Client: What surface does this minibinder cover on its target, a bacterial thioredoxin-like fold domain-containing protein?

The target sequence: MSLFNRKNKEEKTPACACNAGCPTSEATEIKLEKECCGETVDGICCIKVLGSGCKSCRALLEATQEAVHSMGLAIEIEYVTAMEKIMQYGVMSMPALVVNEQVASMGKVLKSKEVETLLKKLI

The starting binder, 82 residues long: DPFLRRVRRRFRRIMRRMRREGMQGDREFNRAARKWRRNIRLYMRAVRRGDSDDAIEEIMDQIDFLQERMEFLMDRHERANQ

Predicted complex (target, then binder):
């Protein structure tokens, strides 16, 4: 009796949680990237900070908010605290910065200028 | 040190389970365990030096996170082998 189950049983889960409910308007040829909120700002569609609520995690969140504000990006930052969701990204340290569903930094509290520099590489 | 006793006890259980599940060669697990051991040394040095409570708390949080990650990896491995 040889089984089977050789499939990586993976349910497609929308991992991006930038303000769900984004595509209510179809005024543009909206791309249906279910992972992201559908609107990109120069190639950035979502930004997440992974953290358990520790001081370092909040500091990264604040620095990321400052960077996004300073750059004039109209992107809300999701603060992910659920450990199960955090583990899905495969990070080895917290806090972590995730941009467009890719881990851009982990285990560091980036200052707002450092976040700005990182985001500018994607624009 | 009650924190060290707690986390070392949990780590011993983690390592016993890892061996039972045959994960001795798993790269993600081994990397997390190495980082765990490194952070234990950092914790002990920070306490001995009298570093700030905030600095020590960050190391403690990282140690706890790495234990949760090792357990997550074992849970994932167990599900894949069912």
């Amino acid at each position: 009796m040889s089984l089977f189950n050789r499939k990586n049983k993976e349910e497609k889960t929308p991992a991006c949680a930038c303000n769900a409910g984004c595509p209510t308007s179809e005024a543009t040829e909206i791309k249906l990237e279910k992972e992201c909120c559908g609107e990109t700002v120069d190639g950035i569609c979502c930004i997440k900070v992974l953290g358990s609520g520790c001081k370092s995690c909040r500091a990264l969140l604040e620095a990321t908010q400052e960077a996004v504000h300073s750059m004039g990006l109209a992107i809300e930052i999701e603060y992910v605290t659920a450990m199960e969701k955090i583990m899905q990204y495969g990070v080895m340290s917290m806090p972590a910065l995730v941009v467009n569903e890719q881990v851009a930094s982990m285990g560091k509290v980036l200052k707002s200028k450092e976040v700005e520099t990182l985001l500018k590489k994607l624009i | 040190d009650p924190f060290l006793r707690r986390v070392r006890r949990r780590f011993r259980r983690i390592m016993r389970r890892m061996r039972r599940e045959g994960m001795q060669g798993d790269r993600e697990f081994n990397r997390a365990a190495r980082k765990w051991r490194r952070n234990i040394r950092l914790y002990m040095r920070a306490v001995r030096r009298g570093d700030s409570d905030d600095a020590i708390e960050e190391i403690m949080d990282q140690i706890d996170f790495l234990q949760e990650r090792m357990e997550f990896l074992m849970d994932r491995h167990e599900r894949a082998n069912q």

Consultant: It covers a methionine-rich patch of helix and loop. On the target, Met83, Ile86 and Met87 lie in a helix, followed by a loop that includes Gly90 through Met94, while Lys55 and Ser56 offer polar groups from another helix. The binder lays its third helix across this surface, and its second helix reaches target Met92. All the structures here are computed, so every effect on binding is a prediction rather than a measurement. Each round is compared with the incumbent, the best design up to that point.

Client: In the third helix, binder Glu58 hydrogen-bonds to target Ser56. Is p.Glu58Phe a good idea or a bad idea for binding?

Consultant: A good idea: predicted affinity rises sharply, and this becomes the incumbent. Phe58 rests against target Ser56 and Gly107, small residues that probably leave room for a flat ring to bury surface. Binder Gln62 gives up its contacts with target Met92 and Ser93, and now hydrogen-bonds to the backbone of Met94.

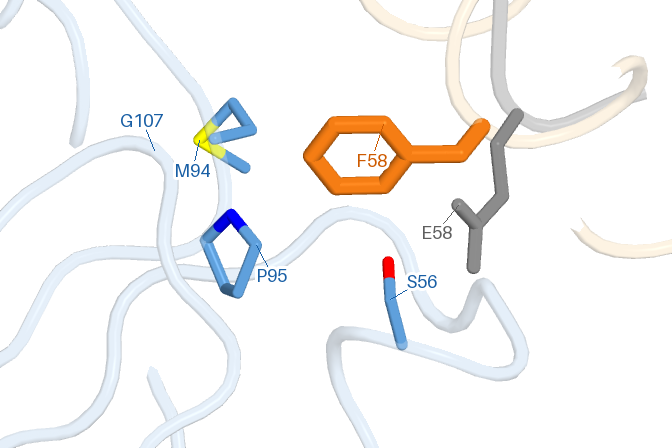
The p.Glu58Phe site, with the old side chain gray, the new one orange, and target Ser56, Met94, Pro95 and Gly107 blue. In every panel, a dashed line is a polar contact in that particular model; the text follows the consensus of the predictions, so the two can differ.

Client: Binder Ala32, in the second helix, only grazes target Met92. How do you rate p.Ala32Trp?

Consultant: Very harmful, most likely. Tryptophan does lean on Met92, but binder Phe65 loses target Ile86, Met87 and Val91. The bulky ring may nudge the third helix out of place, at a cost that new contacts elsewhere do not repay.

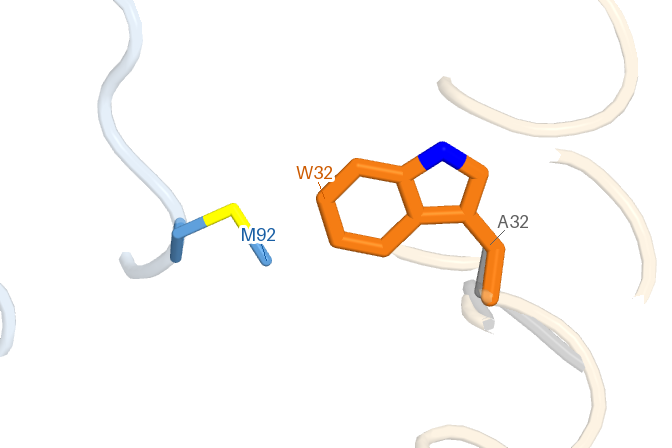
The mutation p.Ala32Trp beside target Met92, with the old binder laid onto the new pose.

Client: In the third helix, binder Phe65 nestles among target Met83, Ile86, Met87 and Val91 through Met94, while binder Glu68 just brushes Met87. Is p.Phe65Ile/p.Glu68Phe harmful or helpful?

Consultant: Harmful, and severely so in the prediction. Ile65 retains only target Met87 and Met94, while Phe68 meets Met83 and Met87. A ring one turn along seems a poor substitute for the original, though the pairing hides each mutation's share.

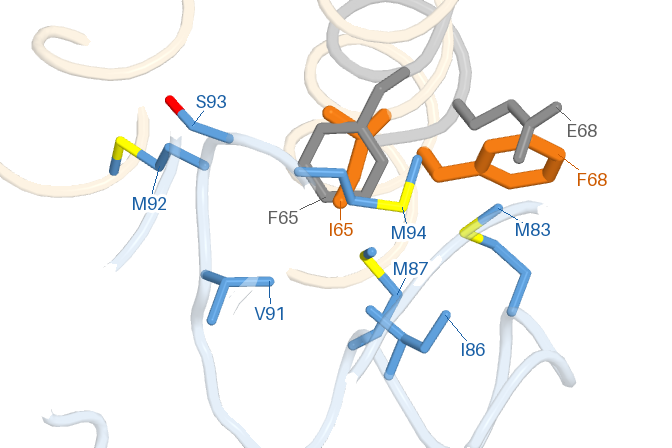
The pair p.Phe65Ile/p.Glu68Phe with target Met83, Ile86, Met87 and Val91 through Met94.

Client: What about p.Phe65Glu alone, replacing that ring among the target's methionines: good idea or bad?

Consultant: Bad; predicted binding drops steeply. No reliable placement of the binder emerges, so there are no new contacts to describe. Presumably a carboxylate pays too much to shed its water in such a greasy site.

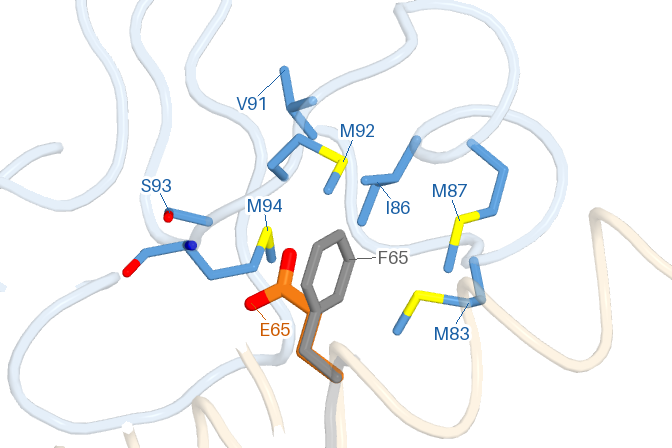
The p.Phe65Glu variant laid onto the earlier pose, with target residues including Met83, Met87, Met92 and Met94.

Client: Binder Arg31 lies against target Met92 from the second helix. Rate p.Arg31Ile.

Consultant: Harmful, most likely. Ile31 still touches Met92, so the contacts do not explain the decline.

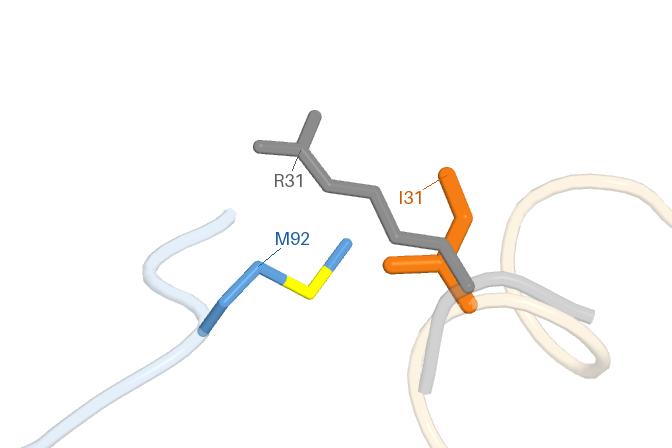
The mutation p.Arg31Ile next to target Met92.

Client: Back to binder Glu68, which hardly reaches target Met87. Does p.Glu68Arg harm or help?

Consultant: Neither, apparently: predicted binding is about the same, and the incumbent stays. Arg68 lies against target Met83. Tolerance of a charge reversal suggests a position at the rim, largely open to water.

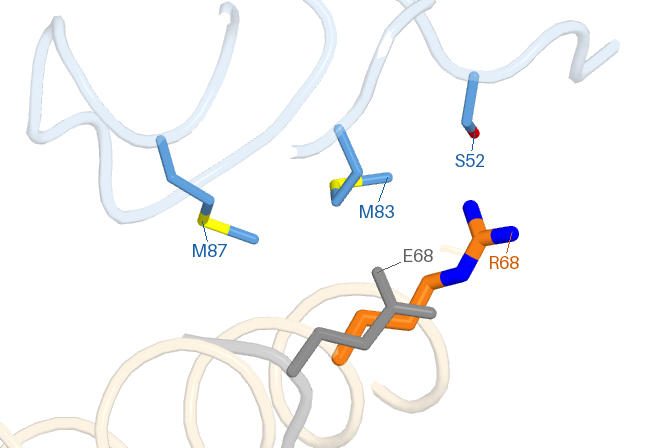
The mutation p.Glu68Arg with target Ser52, Met83 and Met87.

Client: Binder Phe58 covers target Ser56 and Gly107. Is p.Phe58Ile a good idea or a bad one?

Consultant: A bad one, with a large fall in computed binding. Ile58 leaves both and touches target Val109. Hydrophobicity alone seems insufficient here, as a branched side chain probably cannot lie over those small residues the way a flat ring does.

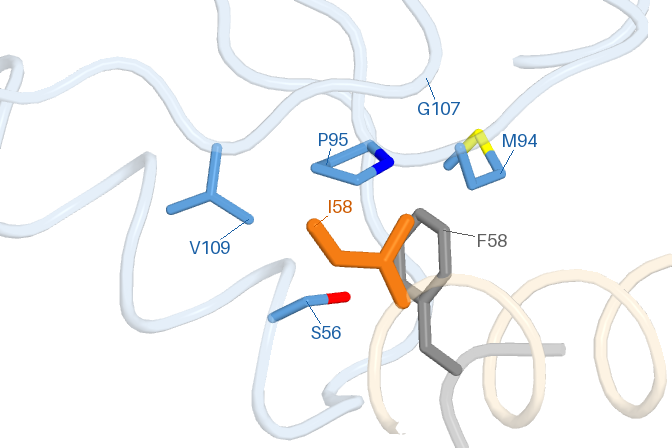
The mutation p.Phe58Ile among target Ser56, Met94, Pro95, Gly107 and Val109.

Client: In the binder's third helix, Glu57 skims target Lys55, and Gln62 hydrogen-bonds to the backbone of target Met94. Rate p.Glu57Ala/p.Gln62Arg.

Consultant: Strongly harmful, by the prediction. Ala57 has no consistent partner, and Arg62 contacts and hydrogen-bonds to target Ser93. Losing the Met94 backbone bond may be the cost, but this round cannot separate the mutations.

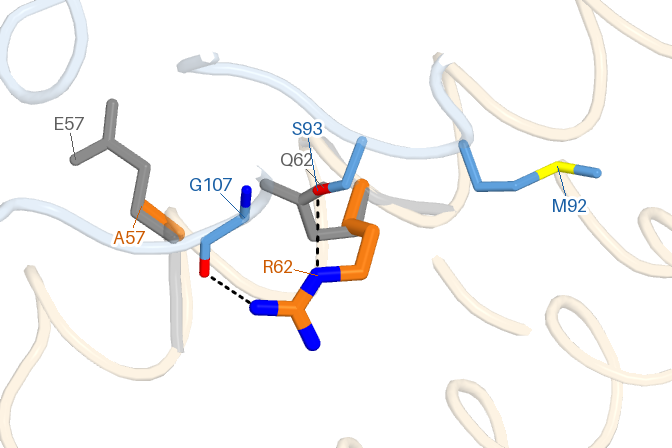
The pair p.Glu57Ala/p.Gln62Arg with target Met92, Ser93 and Gly107, the old binder laid onto the new pose.

Client: Farther along that helix, binder Phe72 rests on target Met87. Is p.Phe72Leu harmful or helpful?

Consultant: Harmful, as modelled. Leu72 touches target Met83, Glu84 and Met87, while binder Phe65 loses Met87. The packing is redistributed, but the contacts give no clear reason why it is worse.

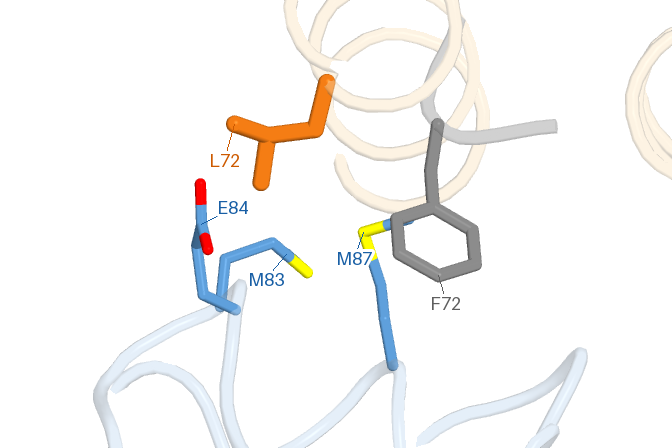
The mutation p.Phe72Leu against target Met83, Glu84 and Met87.

Client: And p.Phe72Glu, replacing the same ring on target Met87: good idea or bad?

Consultant: Bad; binding is expected to drop. Glu72 also meets target Met83, Glu84 and Met87, and binder Phe65 again loses Met87. Repulsion from the nearby Glu84 may contribute, although it cannot be the general explanation, since uncharged leucine also does worse.

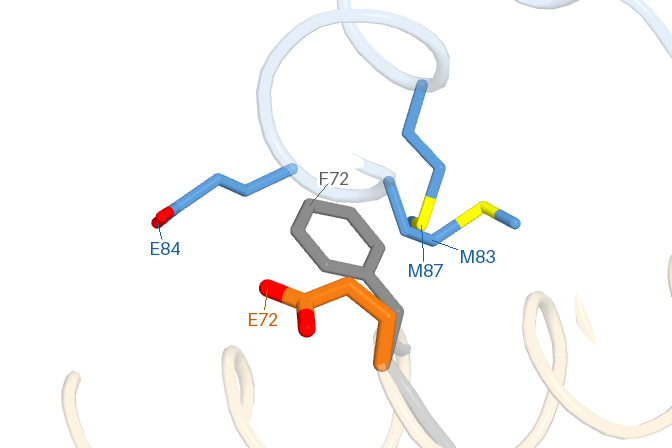
The mutation p.Phe72Glu with target Met83, Glu84 and Met87, the old binder laid onto the new pose.

Client: Rate p.Gln62Ile, at the binder glutamine that bonds to the backbone of target Met94.

Consultant: Very harmful, most likely. Ile62 makes only glancing contact with target Ser93 and Met94, and its side chain cannot hydrogen-bond. This single mutation suggests that the target loop needs a polar partner for its backbone, despite the hydrophobic surroundings.

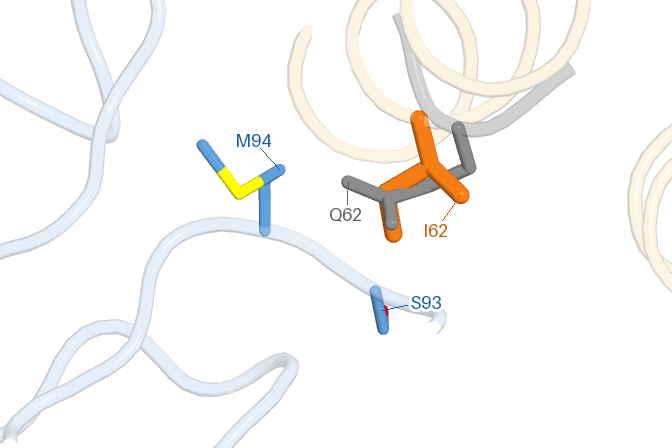
The mutation p.Gln62Ile beside target Ser93 and Met94.

Client: Binder Phe65 spans the target's Met83 helix and Met94 loop. Is p.Phe65Lys harmful or helpful?

Consultant: Harmful by a wide predicted margin, and the binder's position becomes uncertain. With both charges faring badly, the likely problem is burying any charge in place of the ring.

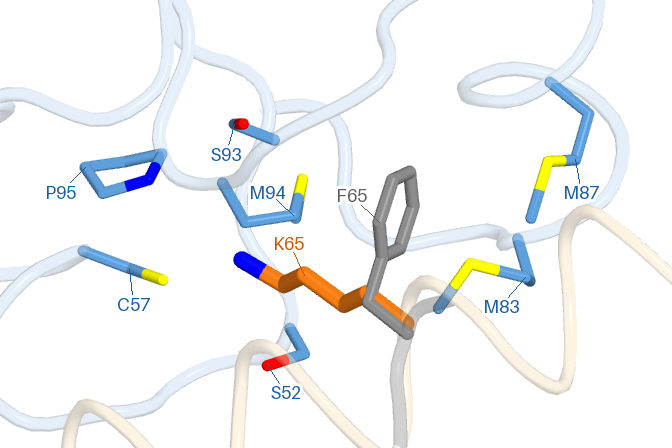
The p.Phe65Lys variant laid onto the earlier pose, with target residues including Cys57, Met83, Met87 and Met94.

Client: Is p.Phe65Ser, a small uncharged residue in that same cluster of target methionines, a good idea or a bad one?

Consultant: A bad one; modelled binding falls a long way, again without a trustworthy arrangement of the complex. Serine probably leaves the hydrophobic site unfilled, so avoiding charge is not enough.

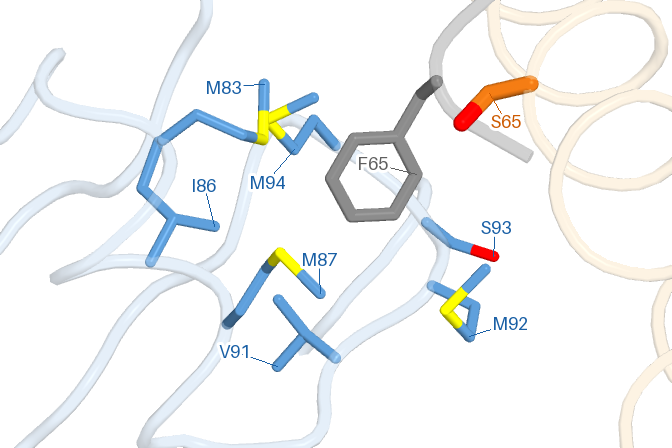
The mutation p.Phe65Ser with target Met83, Ile86, Met87 and Val91 through Met94.

Client: Early in the third helix, binder Asp54 forms a salt bridge with target Lys55. How would you rate p.Asp54Glu?

Consultant: Neutral, most likely, so the incumbent keeps aspartate. Glu54 makes no lasting contact, while binder Asp61 gains one with target Cys54. The bridge may be worth little, as is common for ion pairs exposed to water, or the new contact may offset its loss.

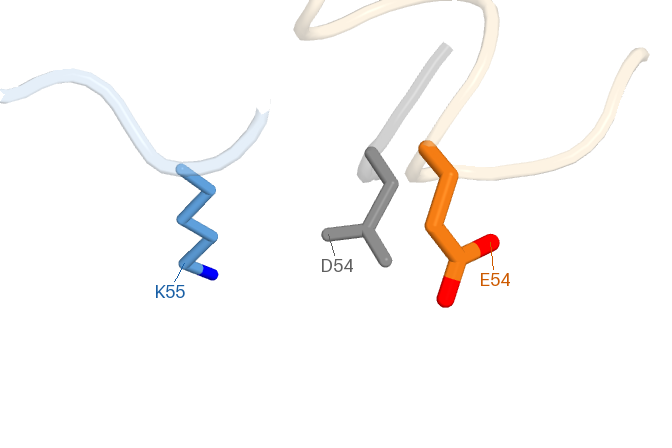
The mutation p.Asp54Glu near target Lys55.

Client: Binder Arg69, a helical turn beyond Phe65, lies along target Met87, Gly90 and Met92. Is p.Arg69Leu harmful or helpful?

Consultant: Helpful, according to the prediction, and it joins Phe58 in the new incumbent. Leu69 sits among target Met83, Met87 and Met92, whose nonpolar side chains plausibly prefer leucine to a charged neighbor. Binder Phe72 adds target Met83 and Glu84, and binder Asp61 reaches target Cys54. The gain comes even though binder Phe65 loses target Ile86, Met87 and Val91, so that loss alone cannot explain the earlier p.Ala32Trp result.

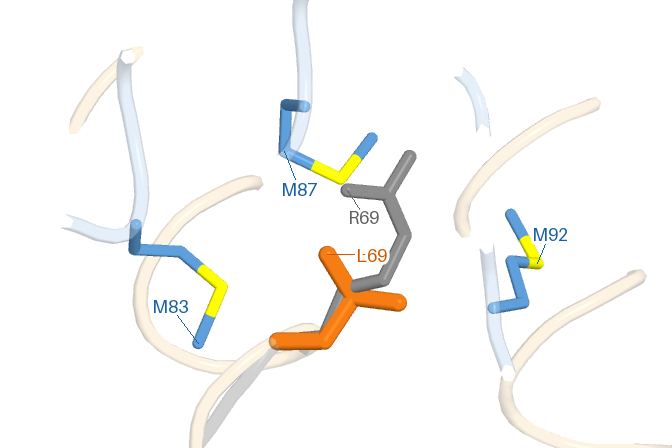
The mutation p.Arg69Leu with target Met83, Met87 and Met92, the old binder laid onto the new pose.

Client: In this incumbent, Gln62 still bonds to the backbone of target Met94. Good idea or bad: p.Gln62Met?

Consultant: Bad; predicted binding drops heavily, and no dependable docking remains. Methionine has a similar reach to glutamine but lacks its amide, which again points to the hydrogen bond as what matters.

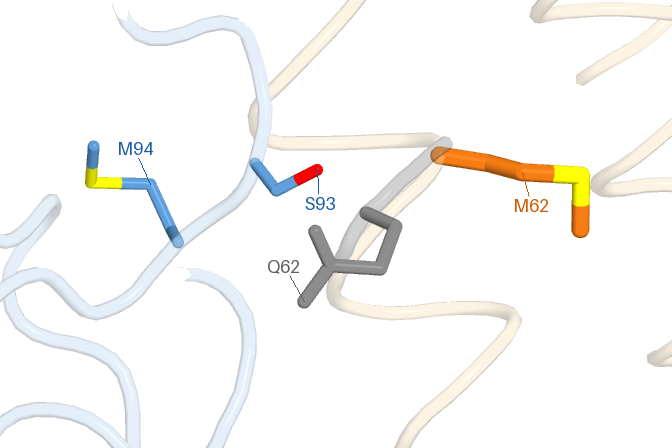
The p.Gln62Met variant laid onto the earlier pose, beside target Ser93 and Met94.

Client: Binder Phe58 now touches target Ser56, Gly107 and Val109, and binder Phe65 touches target Met83, Met92 and Met94. Rate p.Phe58Trp/p.Phe65Leu.

Consultant: Highly harmful, in all likelihood. The binder shifts on the target. Trp58 hydrogen-bonds to the backbone of target Met94, Leu65 meets target Met87 and Met92 through Met94, and binder Phe72 loses target Met83 and Glu84. Enlarging one anchor while shrinking another may spoil the fit, but neither can be blamed alone.

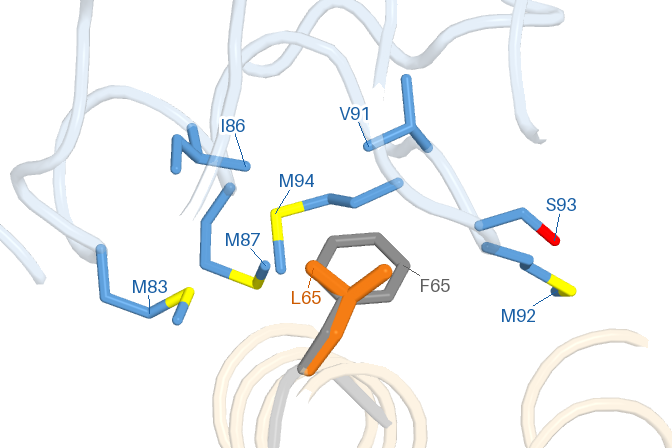
The p.Phe65Leu site with target residues including Met83, Met87, Met92 and Met94, the old binder laid onto the new pose.

Client: With binder Phe65 still against target Met83, Met92 and Met94, is p.Phe65Met harmful or helpful?

Consultant: Harmful, with a large predicted loss. Met65 keeps only target Met94. A flexible hydrophobic chain apparently cannot replace the broad, rigid face that an aromatic ring offers to methionines.

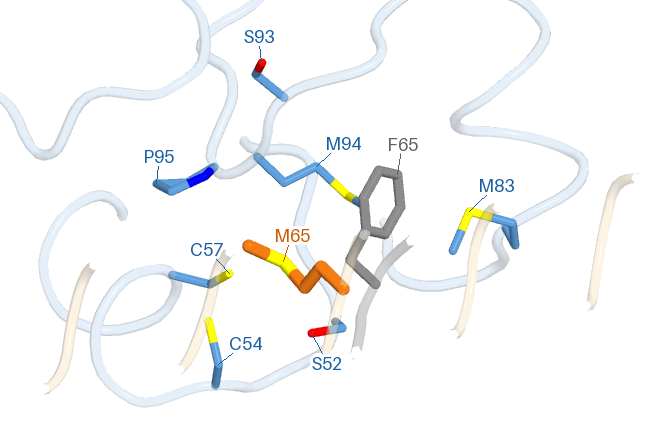
The mutation p.Phe65Met with target residues including Cys54, Cys57, Met83 and Met94.

Client: Binder Glu28, in the second helix, leans on target Met92, and binder Phe72 contacts target Met83, Glu84 and Met87. Is p.Glu28Asp/p.Phe72Ala a good idea or a bad one?

Consultant: A good one: predicted affinity rises, and both mutations enter the incumbent. Asp28 scarcely reaches Met92, and Ala72 keeps only Met87. Binder Leu73 and Arg76 now meet target Met87 as Leu69 leaves it, and binder Phe65 regains target Ile86. Alanine may let the helix settle closer in a way that the larger leucine and glutamate do not. However, those were tried before Leu69 was present, and Asp28 could contribute, so the credit belongs to the pair.

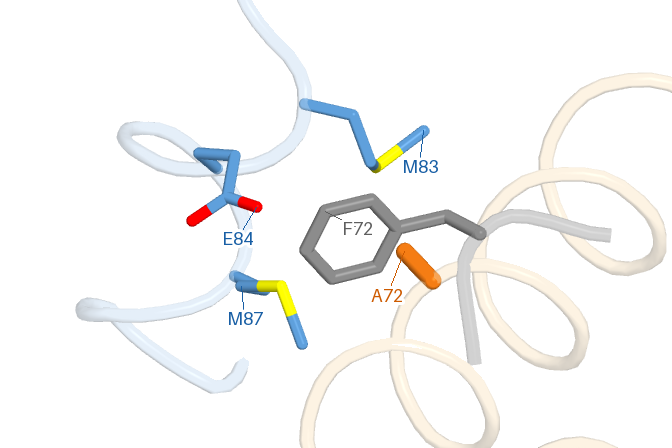
The p.Phe72Ala site facing target Met83, Glu84 and Met87.

Client: Which design comes out best overall?

Consultant: The one carrying p.Glu28Asp/p.Glu58Phe/p.Arg69Leu/p.Phe72Ala. It is predicted to bind far better than the start, and its interface is modelled with confidence.

Its sequence: DPFLRRVRRRFRRIMRRMRREGMQGDRDFNRAARKWRRNIRLYMRAVRRGDSDDAIEFIMDQIDFLQELMEALMDRHERANQ

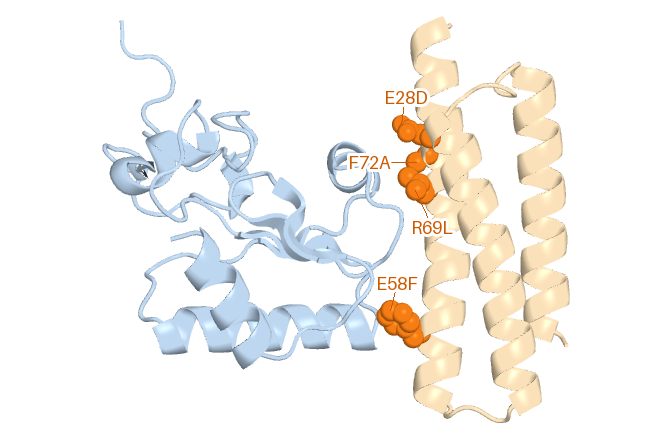
The whole final complex, with the target pale blue, the binder pale orange, and side chains that differ from the start as orange spheres.

Client: So what does this target want from a binder?

Consultant: The predictions favor a helix presenting Phe58, Gln62, Phe65 and Leu69 along one face. Phe58 supplies a flat ring over target Ser56 and Gly107. Gln62 supplies an amide for the backbone of target Met94. Phe65 fills the hydrophobic site around target Met83, Ile86, Met92 and Met94, and Leu69 extends that nonpolar packing over Met83 and Met92.

Around this core, binder Arg31, Lys35 and Leu66 flank target Met92, while binder Ala72, Leu73 and Arg76 cover target Met87. Salt bridges lie at the ends, from binder Asp54 and Glu57 to target Lys55, and from binder Arg79 to target Glu84. Binder positions 54 and 68 each tolerate the single mutation tried alone there.

Client: And what should a binder avoid?

Consultant: The predictions disfavor charged or small polar residues at position 65, and even methionine there. They also disfavor nonpolar replacements for Gln62, isoleucine at 58 or 31, and tryptophan at 32. At 72, leucine and glutamate fall short of phenylalanine, while alanine is supported only alongside Asp28 and Leu69. Overall, they favor hydrophobic side chains shaped to their particular sites, with a polar partner kept for the target's loop backbone.